A minibinder against a Mesorhizobium YbhB/YbcL family protein

A patch of protein surface that mixes greasy side chains with charges poses a problem: a binder must cover the hydrocarbon closely without burying polar groups that have no partner. Here the target, a YbhB/YbcL family Raf kinase inhibitor-like protein from Mesorhizobium, presented such a patch across a short helix and nearby loops. Every structure and binding outcome described here was computed, not measured.

Target sequence: MTLRFGLTMLAVVAFAGHAAAFEISSPSVSDGKWDAKYLGDKAGCGGKSVSIALAWKDPPAGTKSYALTMFDPDANGGKGFWHWLAWNIPASAKGLGEGAGAEGGKHMPKGSVLGKGGIGRAGYFGPCPPPGSGQHHYVFTLYALGEKTLRIPENPLPDMVSVAAKSSALGEATATYTYGR

Starting binder: MKSTYELILEVIEKFYDYYKDKGVSQEEFKKNLREQLIVLFPSVDSSEIRRIVDEGGDKPEDLKEFLEEIR

A model of the two together, with the target as the first chain:
Amino acid sequence: MTLRFGLTMLAVVAFAGHAAAFEISSPSVSDGKWDAKYLGDKAGCGGKSVSIALAWKDPPAGTKSYALTMFDPDANGGKGFWHWLAWNIPASAKGLGEGAGAEGGKHMPKGSVLGKGGIGRAGYFGPCPPPGSGQHHYVFTLYALGEKTLRIPENPLPDMVSVAAKSSALGEATATYTYGR
Amino acid sequence: MKSTYELILEVIEKFYDYYKDKGVSQEEFKKNLREQLIVLFPSVDSSEIRRIVDEGGDKPEDLKEFLEEIR
Repeated sequence: MTLRFGLTMLAVVAFAGHAAAFEISSPSVSDGKWDAKYLGDKAGCGGKSVSIALAWKDPPAGTKSYALTMFDPDANGGKGFWHWLAWNIPASAKGLGEGAGAEGGKHMPKGSVLGKGGIGRAGYFGPCPPPGSGQHHYVFTLYALGEKTLRIPENPLPDMVSVAAKSSALGEATATYTYGR
Repeated sequence: MKSTYELILEVIEKFYDYYKDKGVSQEEFKKNLREQLIVLFPSVDSSEIRRIVDEGGDKPEDLKEFLEEIR
């Protein structure tokens, strides 16, 4: 009479946790197409400079504010062009609505500051690449900051906003959309 | 992520590019650069900022070389 002890193999199912990634995207241009309203309102681009909507998720722990930049590195012989600069966006914000970047910042989350970009506008200026210059990359970078207020000089050069944000960032999220004419 | 060194160098390069055709003196350029770096990098001792600007030479390339030597 041989009693076989059945060894019940307890299958340890290891659930590989997926680390949440700090991400930014645009529902306005997710298909790679720019509605004319998002394009530049100057220099014959035929647009209205309505800023694209942005959504983000999974910021680093300890995020107290955000800074946002929109940069075209293909402009000005590779020196680039700043289309949108914002900082002190509150940590409670999960995105920006379409048109939030209007000059003067009325539609930005409360406490936000709009910086002057390449045309001297405190607000969003839409894509306006020279005809025949190929596809330009419009790089949206969202910096998650460990402080509520960005340390920045008075009347900063546009590039100094990027440097200040990078210096204070706990993390950054990037999305790139292309446009050419 | 860029290091603090890389960000300081980026500021120096952008600052030089902005001011190169503005007719400012070398003394005024360095004064403005020091003031901006102190605001932008509060975790760096201001005496170290002054040393970088005052001892690192007169061009972005010289300042880059100086930063690499003191790293």

The binder had 71 residues, so any higher number belongs to the target. Its first helix laid Leu7, Val11 and Tyr18 along the target from Ser167 past Val163 and Met160 to Leu157, while Glu10 and Lys14 formed salt bridges with Lys166 and Asp159. From its second helix, Gln36, Val39 and Leu40 gathered around target Pro153. Each step edited the best design so far, the template, and was compared with it.

With Val11 to Met and Tyr18 to Ile applied, binding was predicted to be greatly reduced. Val11 had rested on target Met160 and Val163, and Tyr18 on Leu157. The variant had no reliable placement, so whether the longer methionine or the missing ring mattered more remained open.

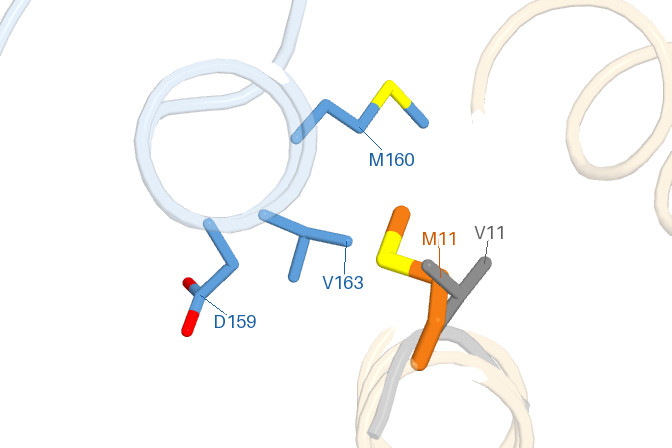
Val11 to Met near Asp159, Met160 and Val163, with the old side chain gray, the new one orange and target residues blue. These views use one predicted model apiece and draw its polar contacts as dashes; a bond that most other predictions lack is treated as absent in the text.

When Leu7 to Met, Phe15 to Gly and Gln36 to Ser were introduced, the modelled complex was far weaker. The original residues had met target Lys166 and Ser167, the edge of Leu157, and Pro153, respectively. No dependable arrangement emerged. Glycine can destabilize a helix, but these edits could not be separated.

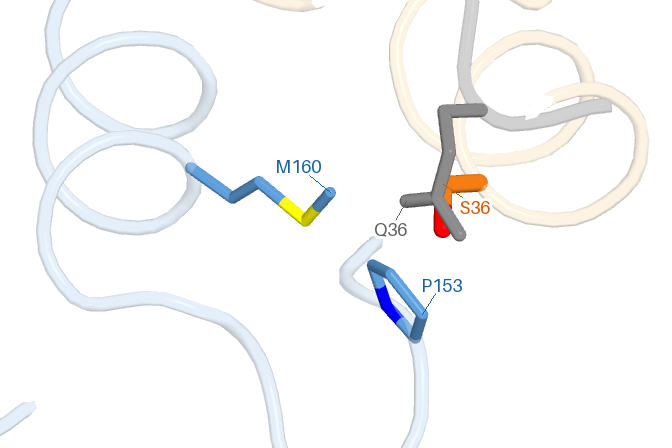
Gln36 to Ser near target Pro153 and Met160.

In this binder, Met1 to Lys, Leu7 to Phe and Gln36 to Leu reduced predicted binding. Met1 had only grazed target Ala169, whereas Leu7 and Gln36 lay within the interface. The variant's position was uncertain, leaving no new contacts to interpret, and the starting design remained the template.

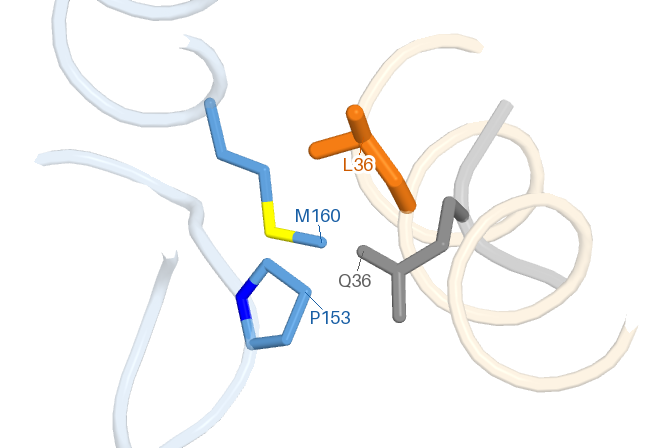
Gln36 to Leu near target Pro153 and Met160.

For computed binding, Met1 to Leu, Val39 to Thr and Leu40 to Ile were beneficial. Thr39 kept valine's contacts with target Ile152 and Pro153, and Leu1 stayed peripheral. Ile40 gave up Pro153, retained Ala164 and made a backbone hydrogen bond to Arg151, while binder Leu7 gained Val163. The branched isoleucine may have seated the helix end better, though no edit was isolated. All three entered the template.

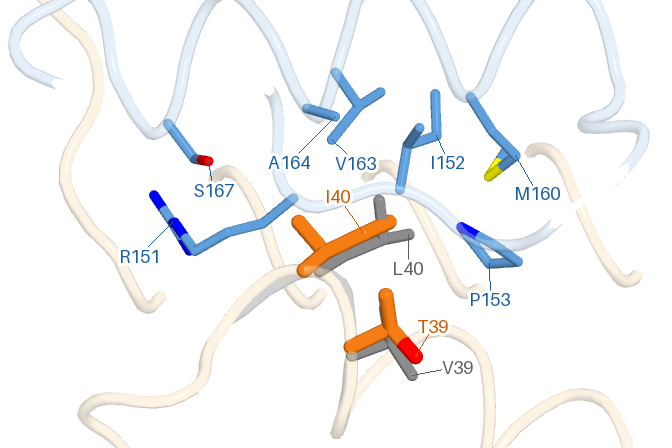
Leu40 to Ile and Val39 to Thr near target Arg151, Ile152, Pro153 and Ala164.

With Tyr18 to Met, Phe41 to Ile and Pro42 to Tyr applied, binding was presumably much reduced. These positions had covered target Leu157, Ser167 and Arg151, and the variant could not be placed with confidence. Losing aromatic surface or the proline's restraint on the binder loop could each have contributed.

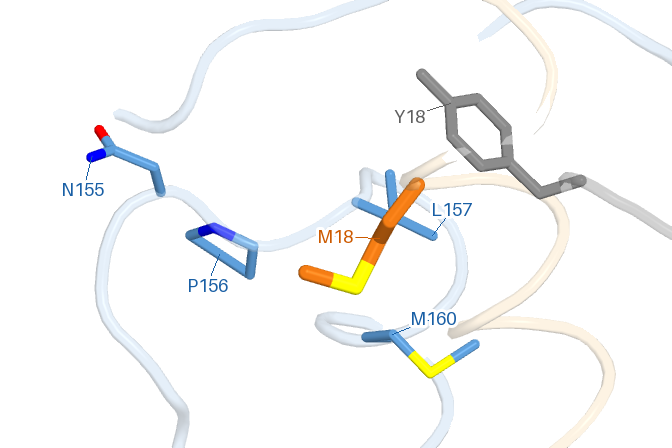
Tyr18 to Met, laid onto the earlier design's pose, near target Pro156, Leu157 and Met160.

When Thr39 to Ala was introduced, the predicted complex was weaker. Alanine still touched target Pro153 but no longer reached Ile152, and a new contact between binder Ile40 and Met160 did not compensate. Since valine and threonine both spanned the pair, reach probably mattered more here than a hydroxyl.

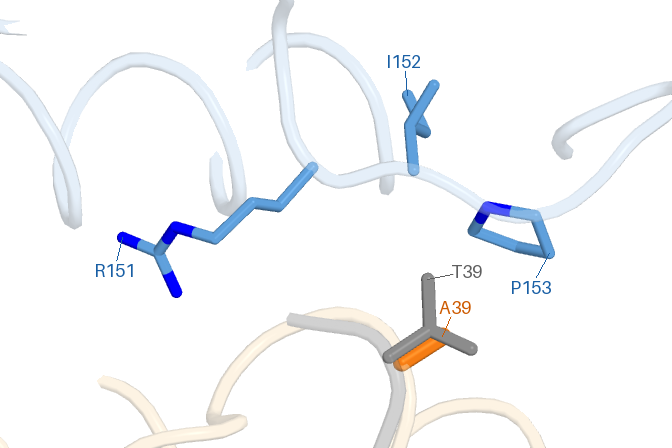
Thr39 to Ala near target Arg151, Ile152 and Pro153.

Lys14 to His reduced the binder's expected affinity. Histidine lay against target Asp159 and Met160 as lysine had, but the salt bridge to Asp159 disappeared. A shorter, mostly neutral side chain was probably a poorer partner for that carboxylate, and Lys14 stayed.

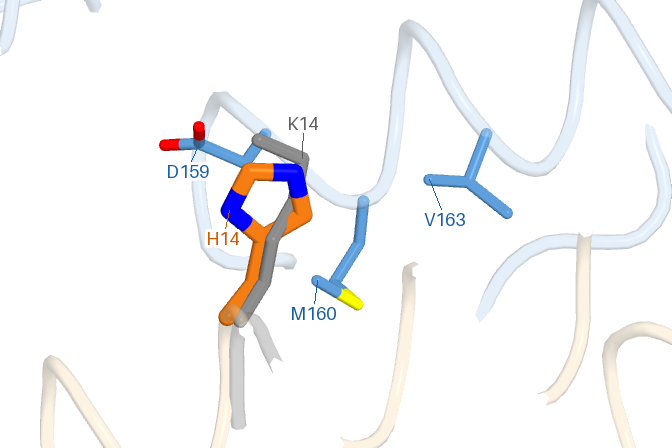
Lys14 to His near target Asp159, Met160 and Val163.

For predicted binding, Gln36 to Tyr was highly beneficial. Glutamine had leaned only on target Pro153; tyrosine added Pro156 and Met160 and hydrogen-bonded to the backbone of Leu157. A flat ring suits proline and methionine surfaces, and a hydroxyl can satisfy an exposed peptide group, which together plausibly explained the gain. Binder Glu35 also settled onto Pro153. The Lys14 salt bridge and Phe41's packing on Ser167 were lost, yet this became the template.

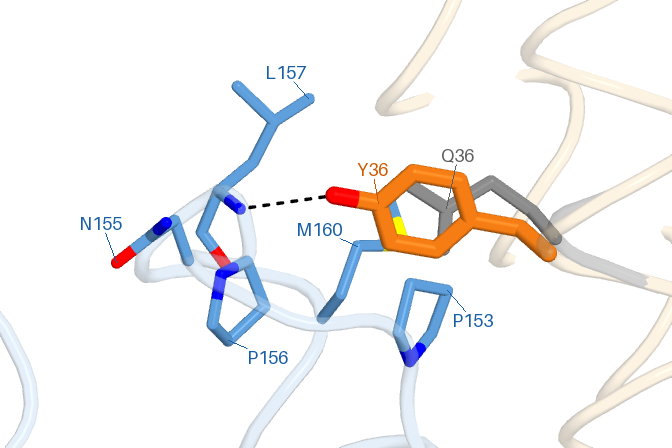
Gln36 to Tyr near target Pro153, Pro156, Leu157 and Met160.

With Glu35 to Ser applied, modelled binding was roughly maintained. Serine only brushed target Pro153, where glutamate had packed against it, suggesting that this contact contributed little. The template kept Glu35.

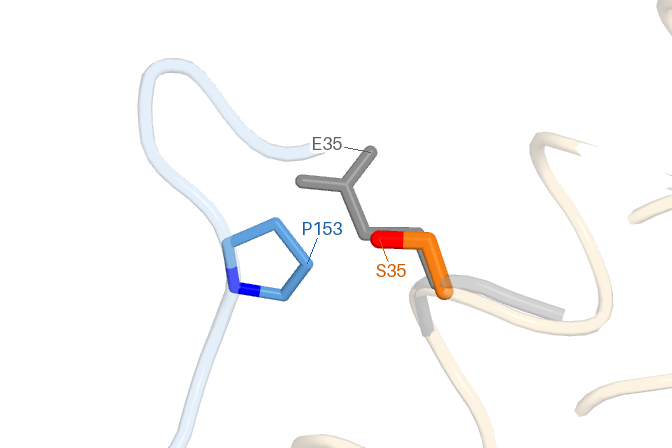
Glu35 to Ser beside target Pro153.

When Val11 to Ile, Glu35 to Pro and Phe41 to Ser were introduced, the computed complex was much weaker. Ile11 held target Met160 but lost Val163, Pro35 scarcely reached Pro153, and Ser41 lost phenylalanine's light touch on Ser167. Binder Leu7 also left Val163 and Lys166, although the Lys14 salt bridge returned. Isoleucine may have displaced the first helix, or proline distorted the second.

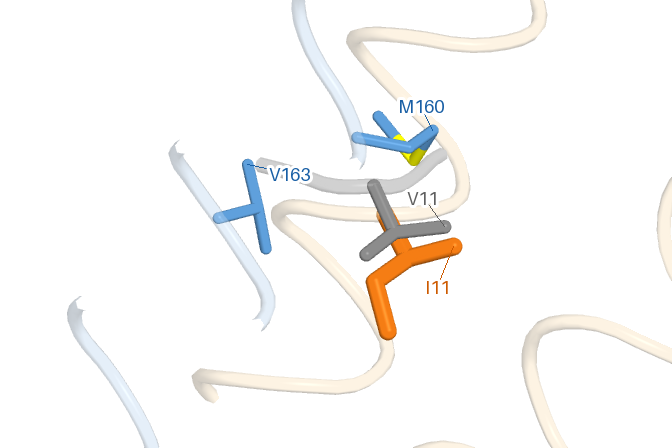
Val11 to Ile near target Met160 and Val163.

In this binder, Ile40 to Gly sharply reduced predicted binding, and no trustworthy complex emerged. Isoleucine had packed on target Ala164 and made the backbone hydrogen bond to Arg151. Glycine probably left a cavity and loosened the helix end that presented this bond.

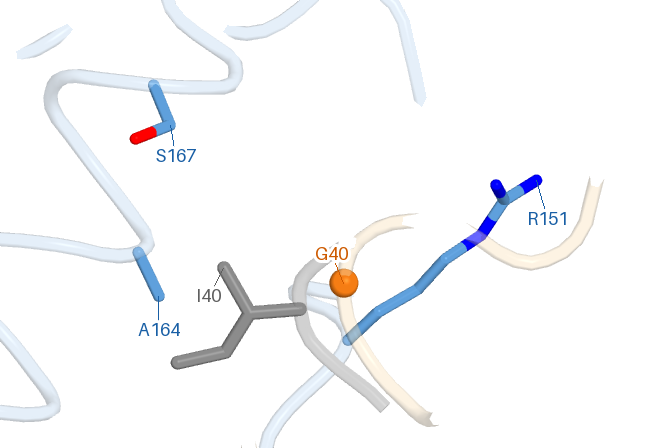
Ile40 to Gly near target Arg151, Ala164 and Ser167.

For modelled binding, Phe15 to Val was beneficial. Phenylalanine had rested on target Leu157, whereas valine met Met160. Binder Tyr36 now packed on Leu157, and Lys14 regained its salt bridge with Asp159. The smaller hydrophobic side chain may have made room for its neighbours to settle, and it was carried forward.

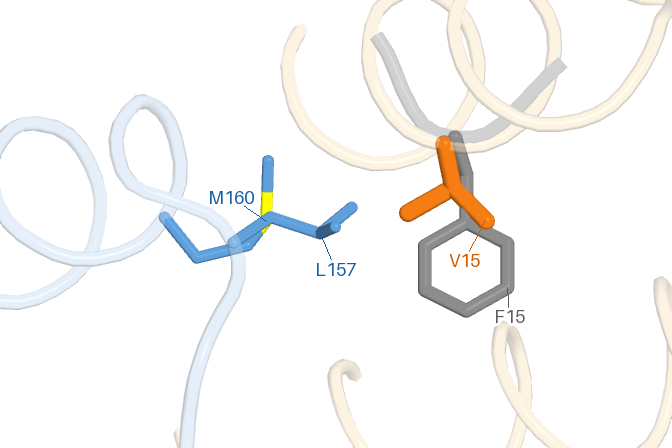
Phe15 to Val near target Leu157 and Met160.

With Val24 to Leu and Glu35 to Lys applied, binding was presumably enhanced. Binder position 24, in a loop, stayed clear of the target, and Lys35 lay on Pro153 as glutamate had, while Lys14 lost a contact with Val163. The contacts did not explain the gain. Both edits joined the template.

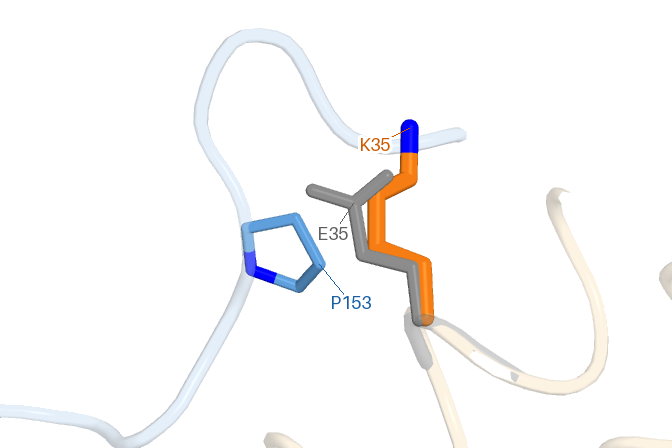
Glu35 to Lys beside target Pro153.

When Asn32 to Glu and Arg50 to Lys were introduced, the predicted complex was weaker. Neither position, in the binder's second and third helices, touched the target steadily before or after. Yet Val11 lost target Val163 and Val15 lost Met160, which suggested an indirect shift of the first helix.

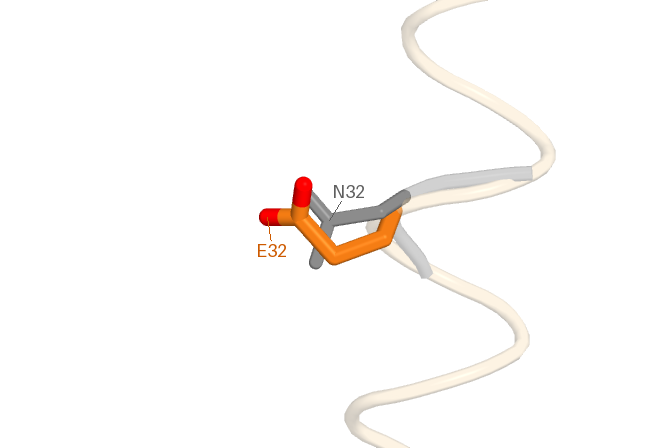
Asn32 to Glu, with no target residue close enough to draw.

Ser25 to Thr, Asn32 to Leu and Arg50 to Lys together reduced computed binding. All lay away from the interface, but Val11 again lost target Val163, and Tyr36 lost Pro156. This step and the previous one both replaced Asn32 and Arg50, so either might have helped hold the binder's shape.

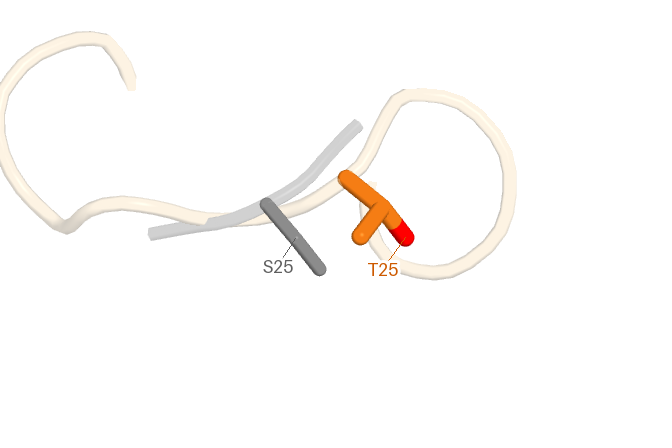
Ser25 to Thr, with no target residue close enough to draw.

For expected binding, Asp21 to Glu, Ser25 to Thr and Leu67 to Phe were essentially inconsequential. Glu21 lost aspartate's glancing contact with target Lys79, and the other two positions remained off the interface. The template was unchanged.

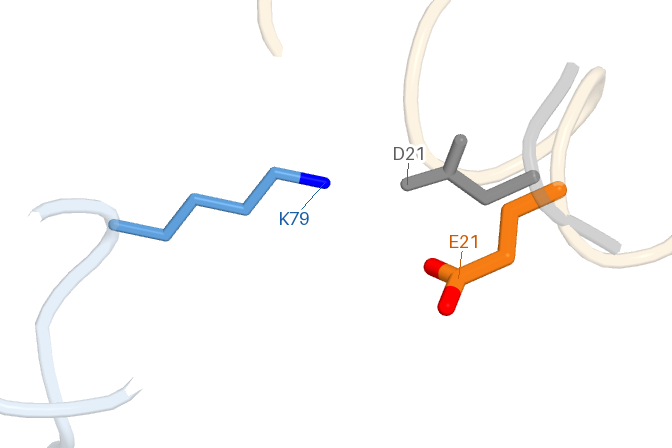
Asp21 to Glu near target Lys79.

The best design overall was the template that followed Val24 to Leu and Glu35 to Lys. It also carried Leu1, Val15, Tyr36, Thr39 and Ile40, had a confidently modelled interface, and was predicted to bind far better than the start.

Final binder: LKSTYELILEVIEKVYDYYKDKGLSQEEFKKNLRKYLITIFPSVDSSEIRRIVDEGGDKPEDLKEFLEEIR

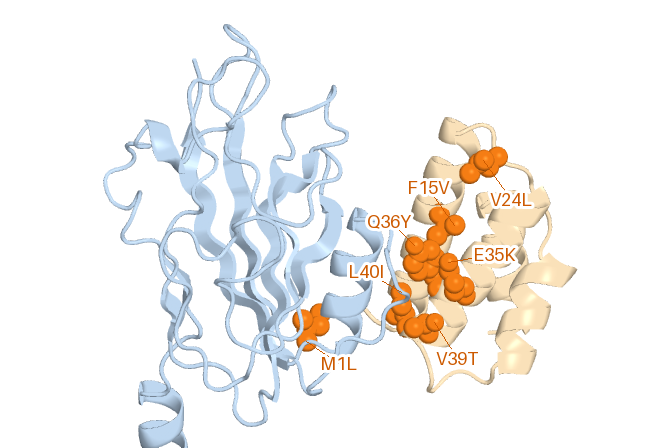
The final complex, with the target pale blue, the binder pale orange and side chains that differ from the start as orange spheres.

The predictions favored a binder that covered target Pro153, Pro156, Leu157 and Met160 with tyrosine at position 36, hydrogen-bonded to the target backbone. They favored a substantial hydrophobic residue such as isoleucine at 40 against Ala164, threonine or a similarly sized residue at 39 to reach Ile152, and compact valine at 15 against Met160. Lysine was preferred to histidine at 14, opposite Asp159. Leu7, Val11, Tyr18 and Pro42 completed the nonpolar contacts, though they were only ever changed alongside other residues, and the Glu10 salt bridge to Lys166 was never tested. The predictions argued against trimming positions 39 or 40 and, less certainly, against enlarging Val11, putting proline or glycine within the contacting helices, or replacing Asn32 and Arg50 together.